Editing a nanobody against a Bacteroidota DUF306 protein

The target was a DUF306 domain-containing protein from Bacteroidota, of which this sequence may be a single domain: MKKYISLGIVSLLLFSCSAAKKNASAANQLQEKYWKLIEIRGQKVTSENYFKEPHLVLKAKENRIIGNSGCNSFSGTYELQDKTNRIAIYQLAVTRMACIKPTVEEAFLKVLETADNYTVKNDTLQLNKARMAPMAKFVAVYLK

The binder was a 112-residue nanobody, starting as: EVQLVESGGGLVQAGGSLRLSCVASGITLGDDPHAWYRQPPGNERDWVATIDGGYTGYADSVKGRFTVSRDNAKNTLYLQMNSLEPEDTATYYCWDFYRNIWGQGTLVTVSS

Folding the sequences together gives this model.
């Protein structure tokens, strides 16, 4: 009886601490970073695919999402649920500049409108719909 | 306290010109996207012009007549309106696109 109680308590405590650390860091991994788009619908993004660098930033204040779609800037509101890795993006506004060359804009804006979950690991962000393959992949870029 | 304050509206004859100002406080305009919208009497707000870094865009109804610009030393957004028409009568608003903050507006009335 005494040996079983000691082993059970130690195992539960260690597991709880690990779970708490992961949840506490999720917002710090996502918010206030420049997320550069590197892949959209399975295709690598290159300078031929945009007029301005496609990216997003999840602002901590007032849950604003901002960025550039490859031609136009966008802004909107986002919500995160860290326990389930869910994201929703809504009330998306887009600037109305003429795009003089084909860009990833349409695909990127569609991903923003339809994504319902995310994956973040090692400065890589993926936006997903249900259990399908990632719709878009991003890398965090830090200013020097 | 982030604020955008428009000024420079007033009564002007058709064919005339006005320059609107939007002074920002509590934020720096920088190279971020900012826009002018207008609300004609009894109508919804319509997009007029956008400045985003070095790029500008205009509604078809104002192209060639209106110019948006920014002076970062004064933290001020401008709208130069030339060849004004009675259809330009509206309350004009500036908008911080990223923060979703509007000014209170300035009334422009163009008489024929």
């Amino acid at each position: 009886m005494k040996k079983y109680i000691s082993l059970g308590i130690v195992s539960l405590l260690l597991f709880s601490c690990s779970a708490a650390k992961k949840n506490a860091s999720a917002a710090n991994q996502l918010q206030e970073k420049y997320w550069k788009l590197i892949e959209i619908r399975g295709q690598k993004v290159t300078s031929e695919n945009y007029f301005k660098e496609p990216h997003l930033v999840l602002k901590a204040k007032e849950n604003r999402i901002i960025g550039n779609s490859g031609c136009n800037s966008f802004s909107g509101t986002y919500e995160l649920q860290d326990k389930t890795n869910r994201i929703a993006i809504y009330q998306l506004a887009v600037t109305r500049m003429a795009c003089i060359k084909p860009t990833v804009e349409e695909a990127f804006l569609k991903v923003l409108e339809t994504a319902d979950n995310y994956t973040v690991k090692n400065d890589t962000l993926q936006l997903n719909k249900a259990r399908m393959a990632p719709m878009a992949k991003f890398v965090a870029v830090y200013l020097k | 306290e982030v604020q955008l304050v428009e000024s420079g509206g007033g009564l002007v004859q058709a064919g005339g010109s006005l320059r609107l100002s939007c002074v920002a406080s509590g934020i720096t305009l920088g190279d971020d996207p900012h826009a002018w919208y207008r609300q004609p009497p009894g109508n919804e707000r319509d997009w007029v012009a956008t400045i985003d870094g070095g790029y500008t865009g205009y509604a078809d109804s104002v192209k060639g007549r209106f110019t948006v610009s920014r002076d970062n030393a004064k933290n001020t957004l401008y709208l130069q309106m030339n060849s004004l028409e009675p259809e330009d009568t509206a309350t004009y608003y500036c908008w911080d696109f990223y923060r979703n903050i509007w000014g209170q507006g300035t009334l422009v009335t163009v008489s024929s």

The target site combined strand residues (Arg64, Ile66, Asn68 and Ser73 to Ser75) with loop residues (Lys52, Glu62 and Ala93 to Ala98). Numbering is sequential along each chain, without an antibody scheme. Every structure and binding outcome here was computed, not measured. Each round edited the best design so far, the parent, and was judged against it.

Round one was p.Tyr98Lys, in CDR3. The tyrosine lay against target Ile66, and its backbone hydrogen-bonded to target Arg64. The edit was predicted to weaken binding, and no reliable pose emerged. Lysine plausibly covered the greasy isoleucine less well than a ring, while bringing positive charge near an arginine.

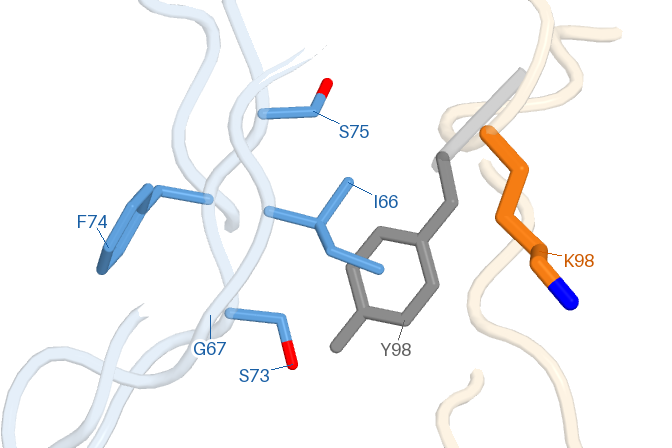
The p.Tyr98Lys edit, old side chain gray and new orange, with target Ile66, Ser73 and Ser75 among the residues in blue. In every panel, a dashed line is a polar contact in that particular model; the text counts only contacts that most of the models share.

Next, p.Asp52Tyr replaced a CDR2 aspartate that hydrogen-bonded to target Ser73. By the model, this variant was less likely to bind. Its placement was uncertain, but a bulky ring probably could not reproduce the short carboxylate's bond.

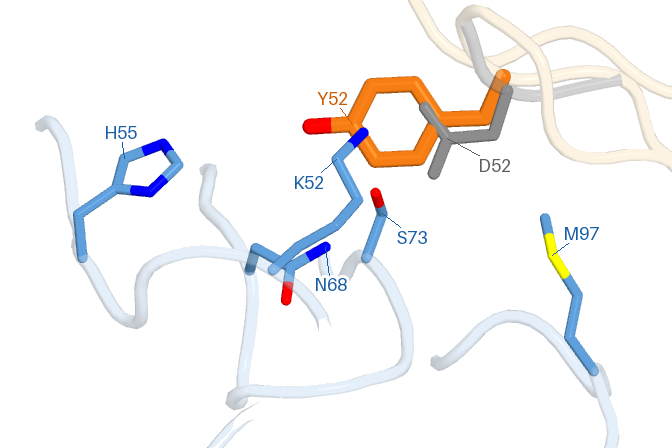
The p.Asp52Tyr variant laid onto the parent's pose, with target Lys52, Asn68 and Ser73.

Also in CDR2, p.Tyr55Gln removed a ring resting on target Phe51 and Met97. This was predicted to strengthen binding greatly, and it became the parent. Glutamine kept only the Met97 contact, while binder Thr50 now reached that methionine too. A slimmer side chain may have let CDR2 settle better around it.

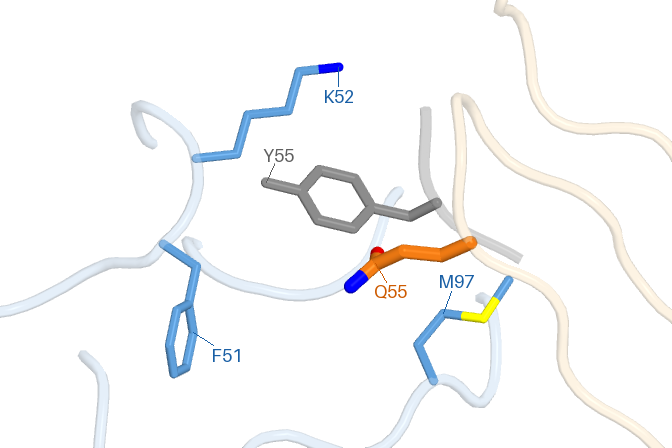
The p.Tyr55Gln edit with target Phe51, Lys52 and Met97.

Round four, p.Gln55Phe, exchanged that glutamine, with its contact to target Met97, for phenylalanine. Predicted binding was severely impaired, although the ring still met Met97. With both aromatics trailing glutamine, the position seemed to prefer something flexible and polar.

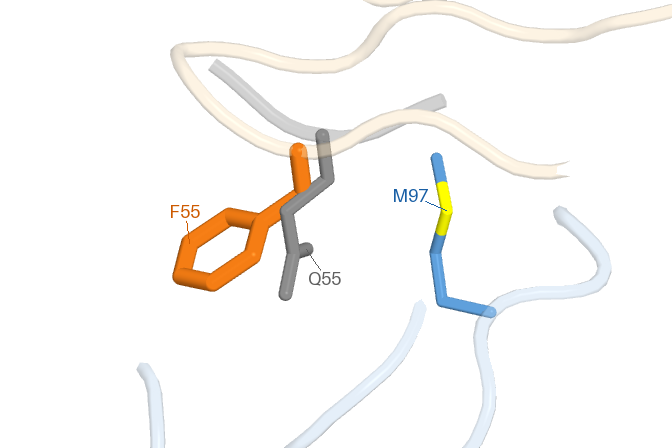
The p.Gln55Phe edit with target Met97.

Round five combined p.Pro33Arg + p.Asn100His. The CDR1 proline grazed target Ser73 and Thr95, and the CDR3 asparagine grazed target Arg64. The pair was predicted to be strongly deleterious and could not be placed with confidence. A long arginine might have crowded the interface, but neither edit was tested alone.

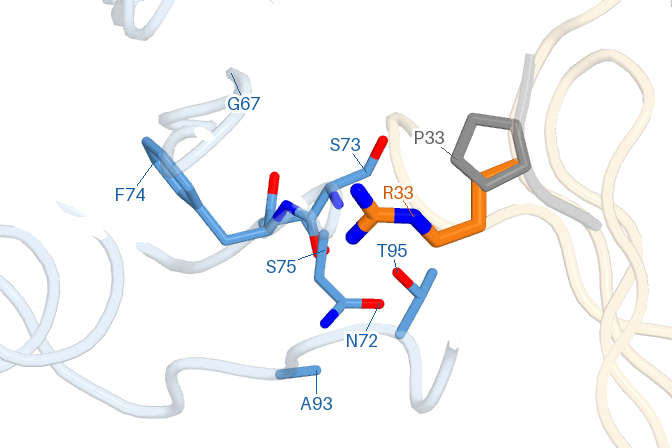
The p.Pro33Arg edit, laid onto the parent's pose, with target Ser73, Ser75 and Thr95.

In p.Arg99Ile, the CDR3 residue replaced had only brushed target Arg64. The variant was much less likely to bind, by the model. Isoleucine made the same faint contact, so the contacts did not explain the drop. Perhaps a beta-branched hydrophobic residue suited the loop poorly.

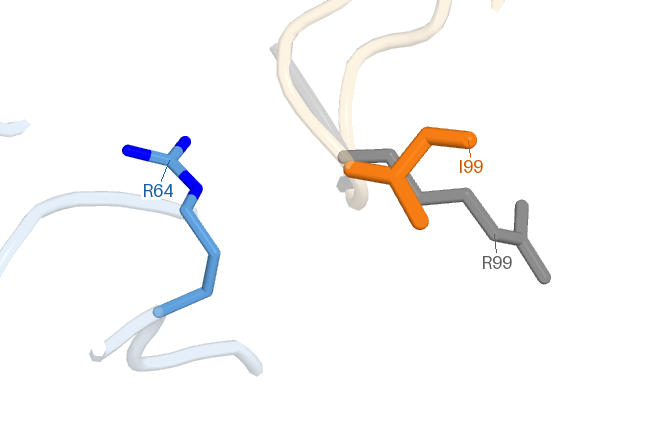
The p.Arg99Ile edit with target Arg64.

With p.Tyr98Gln, the run returned to the tyrosine that covered target Ile66 and bonded through its backbone to target Arg64. Binding was predicted to weaken sharply, and the pose became unreliable. Glutamine is uncharged, so charge alone seemed an insufficient account of this position's sensitivity.

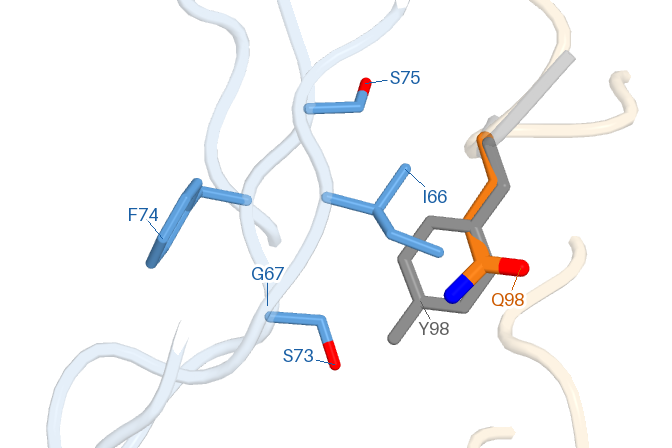
The p.Tyr98Gln edit with target Ile66 and Ser73 to Ser75.

Round eight, p.Ile51Leu, altered a CDR2 residue in marginal contact with target Met97. It was predicted to impair binding. Leucine held no consistent contact with the target. So little was lost directly that the shifted branch point may instead have disturbed the support beneath CDR2.

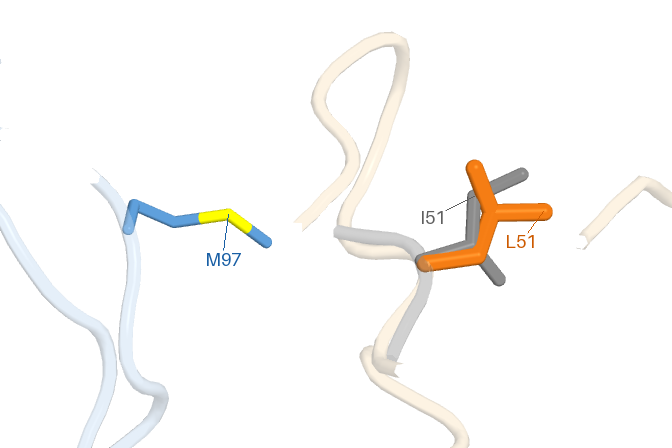
The p.Ile51Leu edit with target Met97.

Then p.Tyr98Gly removed the side chain from the residue engaging target Ile66 and Arg64. The model made this far less likely to bind and found no dependable pose. All three replacements had lacked a ring, suggesting that its contact with Ile66 helped hold the backbone in position for Arg64.

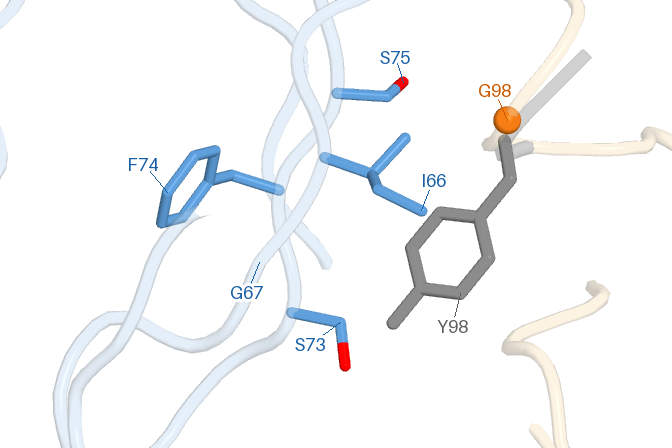
The p.Tyr98Gly edit with target Ile66 and Ser73 to Ser75.

In round ten, p.Thr50Asn changed the CDR2 threonine lying against target Thr95 and Met97. The edit was predicted to be neutral, and the parent stayed. Asparagine hydrogen-bonded to the backbone of target Arg96. Binder Asp52 gained contact with Met97, while binder Phe97 lost target Ser73. The gains and losses apparently cancelled.

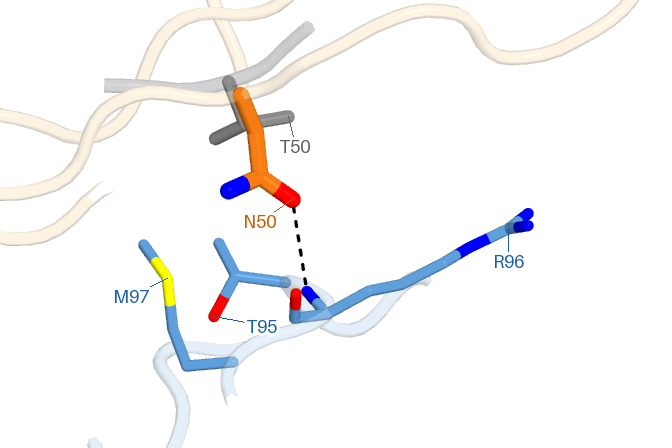
The p.Thr50Asn edit with target Thr95, Arg96 and Met97.

The p.Phe97Trp edit enlarged a CDR3 ring that spanned target Ser73 to Ser75 and Ala93 to Thr95, with a backbone hydrogen bond to Ser75. Predicted binding was essentially unchanged. Tryptophan kept that bond and lay against target Ile66, Phe74 and Ser75. Binder Trp47, Trp95 and Tyr98 gained contacts with target Met97, Thr95 and Arg64, respectively. The interface seemed to accommodate the larger ring without profiting from it.

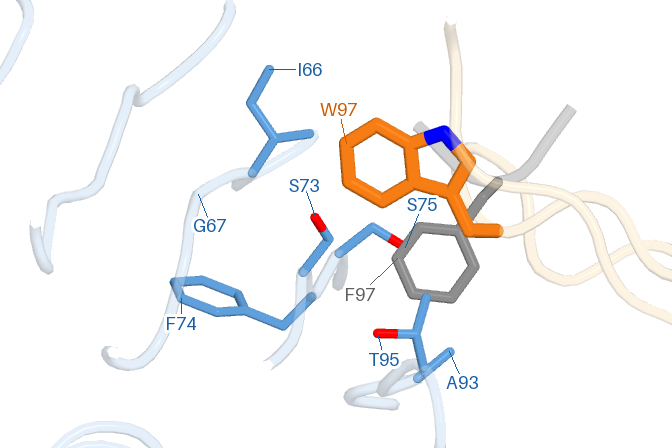
The p.Phe97Trp edit with target Ile66, Phe74, Ser75 and Thr95.

Round twelve, p.Asn100Ser, shortened the asparagine that skimmed target Arg64. This was predicted to be neutral and was not kept. Serine touched Arg64 just as lightly, as one might expect at the rim of an interface.

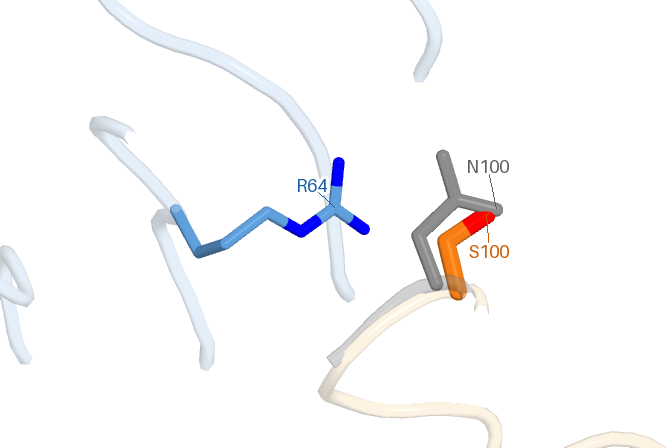
The p.Asn100Ser edit with target Arg64.

Next came p.Phe97Leu, at the phenylalanine bridging the target's Ser73 to Ser75 strand and Ala93 to Thr95 loop. It was predicted to be beneficial and gave the new parent. Leucine retained the strand contacts, Ala93 and the backbone bond to Ser75, but let go of Val94 and Thr95. Its compact, branched shape may have fitted more comfortably, despite touching less.

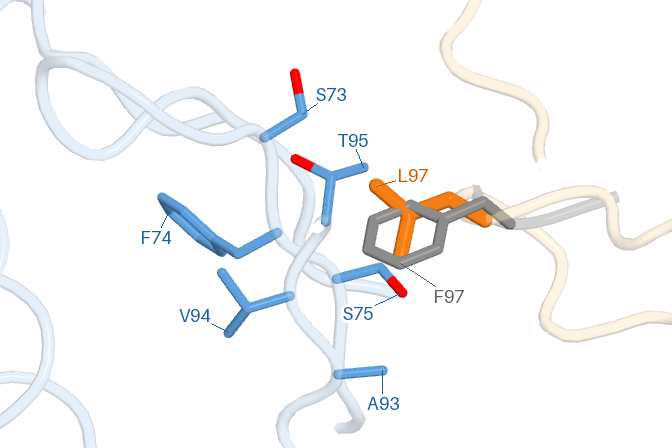
The p.Phe97Leu edit with target Ser73 to Ser75 and Ala93 to Thr95.

With p.Asn100Asp, a negative charge replaced the amide that grazed target Arg64. The model saw no appreciable change in binding, and the parent remained. The contact stayed faint, so nearness to an arginine was apparently not enough to form a useful salt bridge.

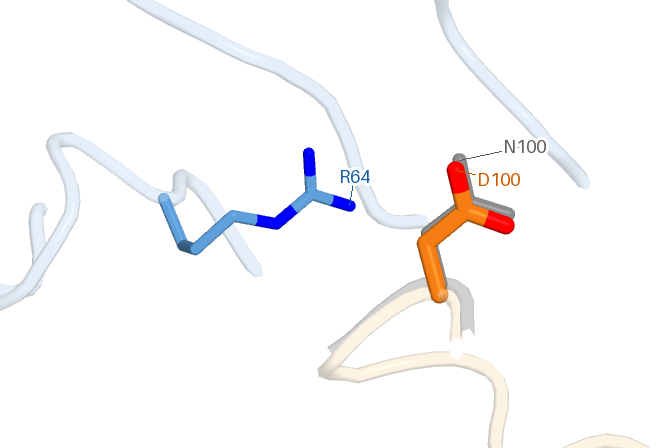
The p.Asn100Asp edit with target Arg64.

Round fifteen joined p.Leu97Tyr + p.Arg99Val. The leucine sat against target Ser73 to Ser75 and Ala93, and the arginine brushed target Arg64. Together the edits were predicted to weaken binding greatly. Tyrosine kept the backbone bond to Ser75 but leaned toward Ala93 to Thr95, and valine had no lasting contact. Either could have been responsible, through lost packing on the strand or another beta-branched residue at binder position 99.

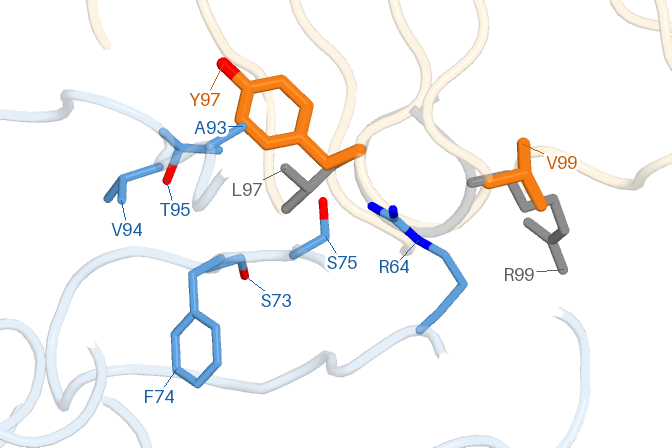
The p.Leu97Tyr + p.Arg99Val edits with target Arg64, Ser75 and Ala93 to Thr95.

Round sixteen paired p.Gly57Asp + p.Arg99Gln. The CDR2 glycine had only slight contact with target Met97, as did the arginine with target Arg64. The pair was predicted to improve binding and was carried forward. Aspartate rested against Met97 and hydrogen-bonded to the backbone of target Ala98, while glutamine skimmed target Glu62 and Arg64. The new bond and the removal of a positive charge near Arg64 were both plausible causes, and could not be separated.

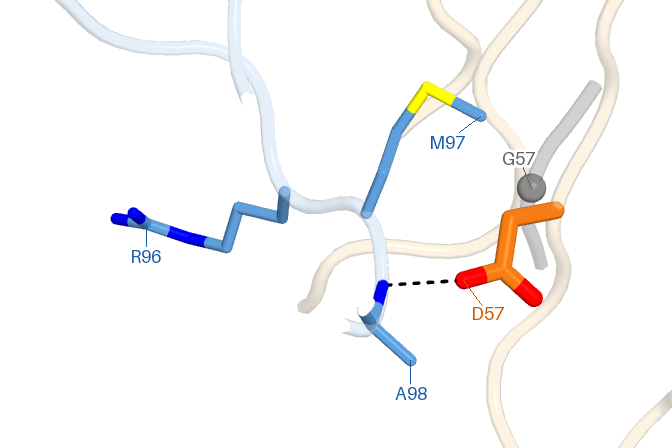
The p.Gly57Asp edit with target Arg96, Met97 and Ala98.

In p.Leu97Met, an unbranched chain replaced the leucine touching target Ser73 to Ser75 and Ala93. This was predicted to be strongly deleterious. Methionine kept Ser73, Phe74 and the backbone bond to Ser75, but traded its Ser75 and Ala93 packing for Val94 and Thr95. Its flexibility may have cost it leucine's snug fit.

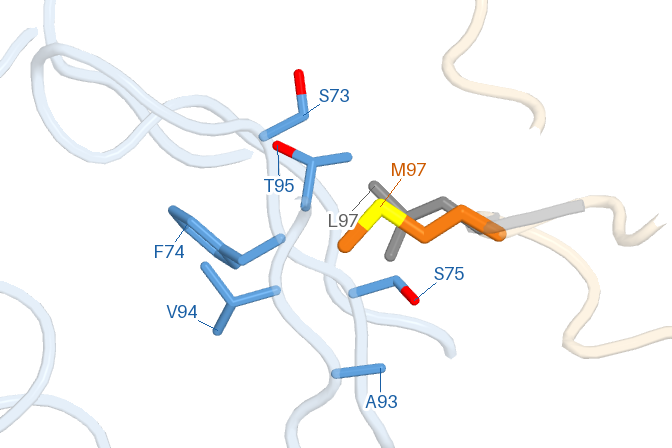
The p.Leu97Met edit with target Ser73 to Ser75 and Ala93 to Thr95.

The best design therefore carried p.Tyr55Gln + p.Gly57Asp + p.Phe97Leu + p.Arg99Gln. It had a confidently modelled interface and was predicted to bind far better than the start: EVQLVESGGGLVQAGGSLRLSCVASGITLGDDPHAWYRQPPGNERDWVATIDGGQTDYADSVKGRFTVSRDNAKNTLYLQMNSLEPEDTATYYCWDLYQNIWGQGTLVTVSS

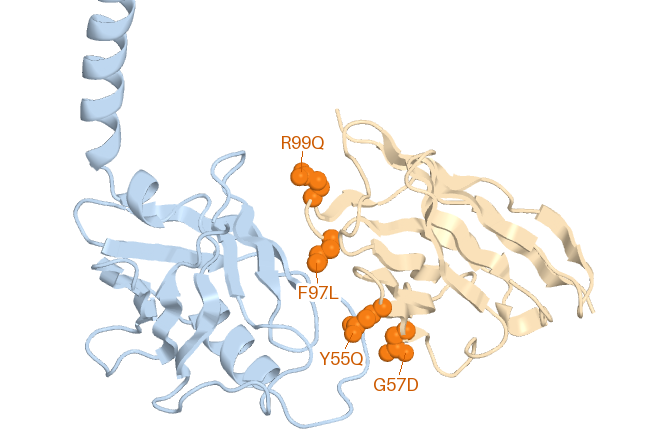
The whole final complex, target pale blue and binder pale orange, with side chains that differ from the start as orange spheres.

For this target, the predictions favored a CDR3 anchored to the strands by backbone hydrogen bonds: binder Leu97 to target Ser75, and binder Tyr98 to target Arg64. Leucine was the preferred side chain at 97, ahead of phenylalanine, tryptophan and methionine, and position 98 appeared to need its ring against target Ile66. In CDR2, they favored the short, acidic Asp52, which finally paired with target Lys52 as well as Ser73, along with isoleucine at 51 and glutamine at 55. Binder Asp57 and Gln99 were supported only as a pair. Binder Pro33, Trp47, Thr50 and Trp95 completed the contact with target Ser73 and the Ala93 to Met97 loop.

On the binder, the predictions argued against bulk at 52, aromatics at 55, giving up the ring at 98 and isoleucine at 99. Position 50 tolerated asparagine and position 100 tolerated small polar residues, without predicted gain.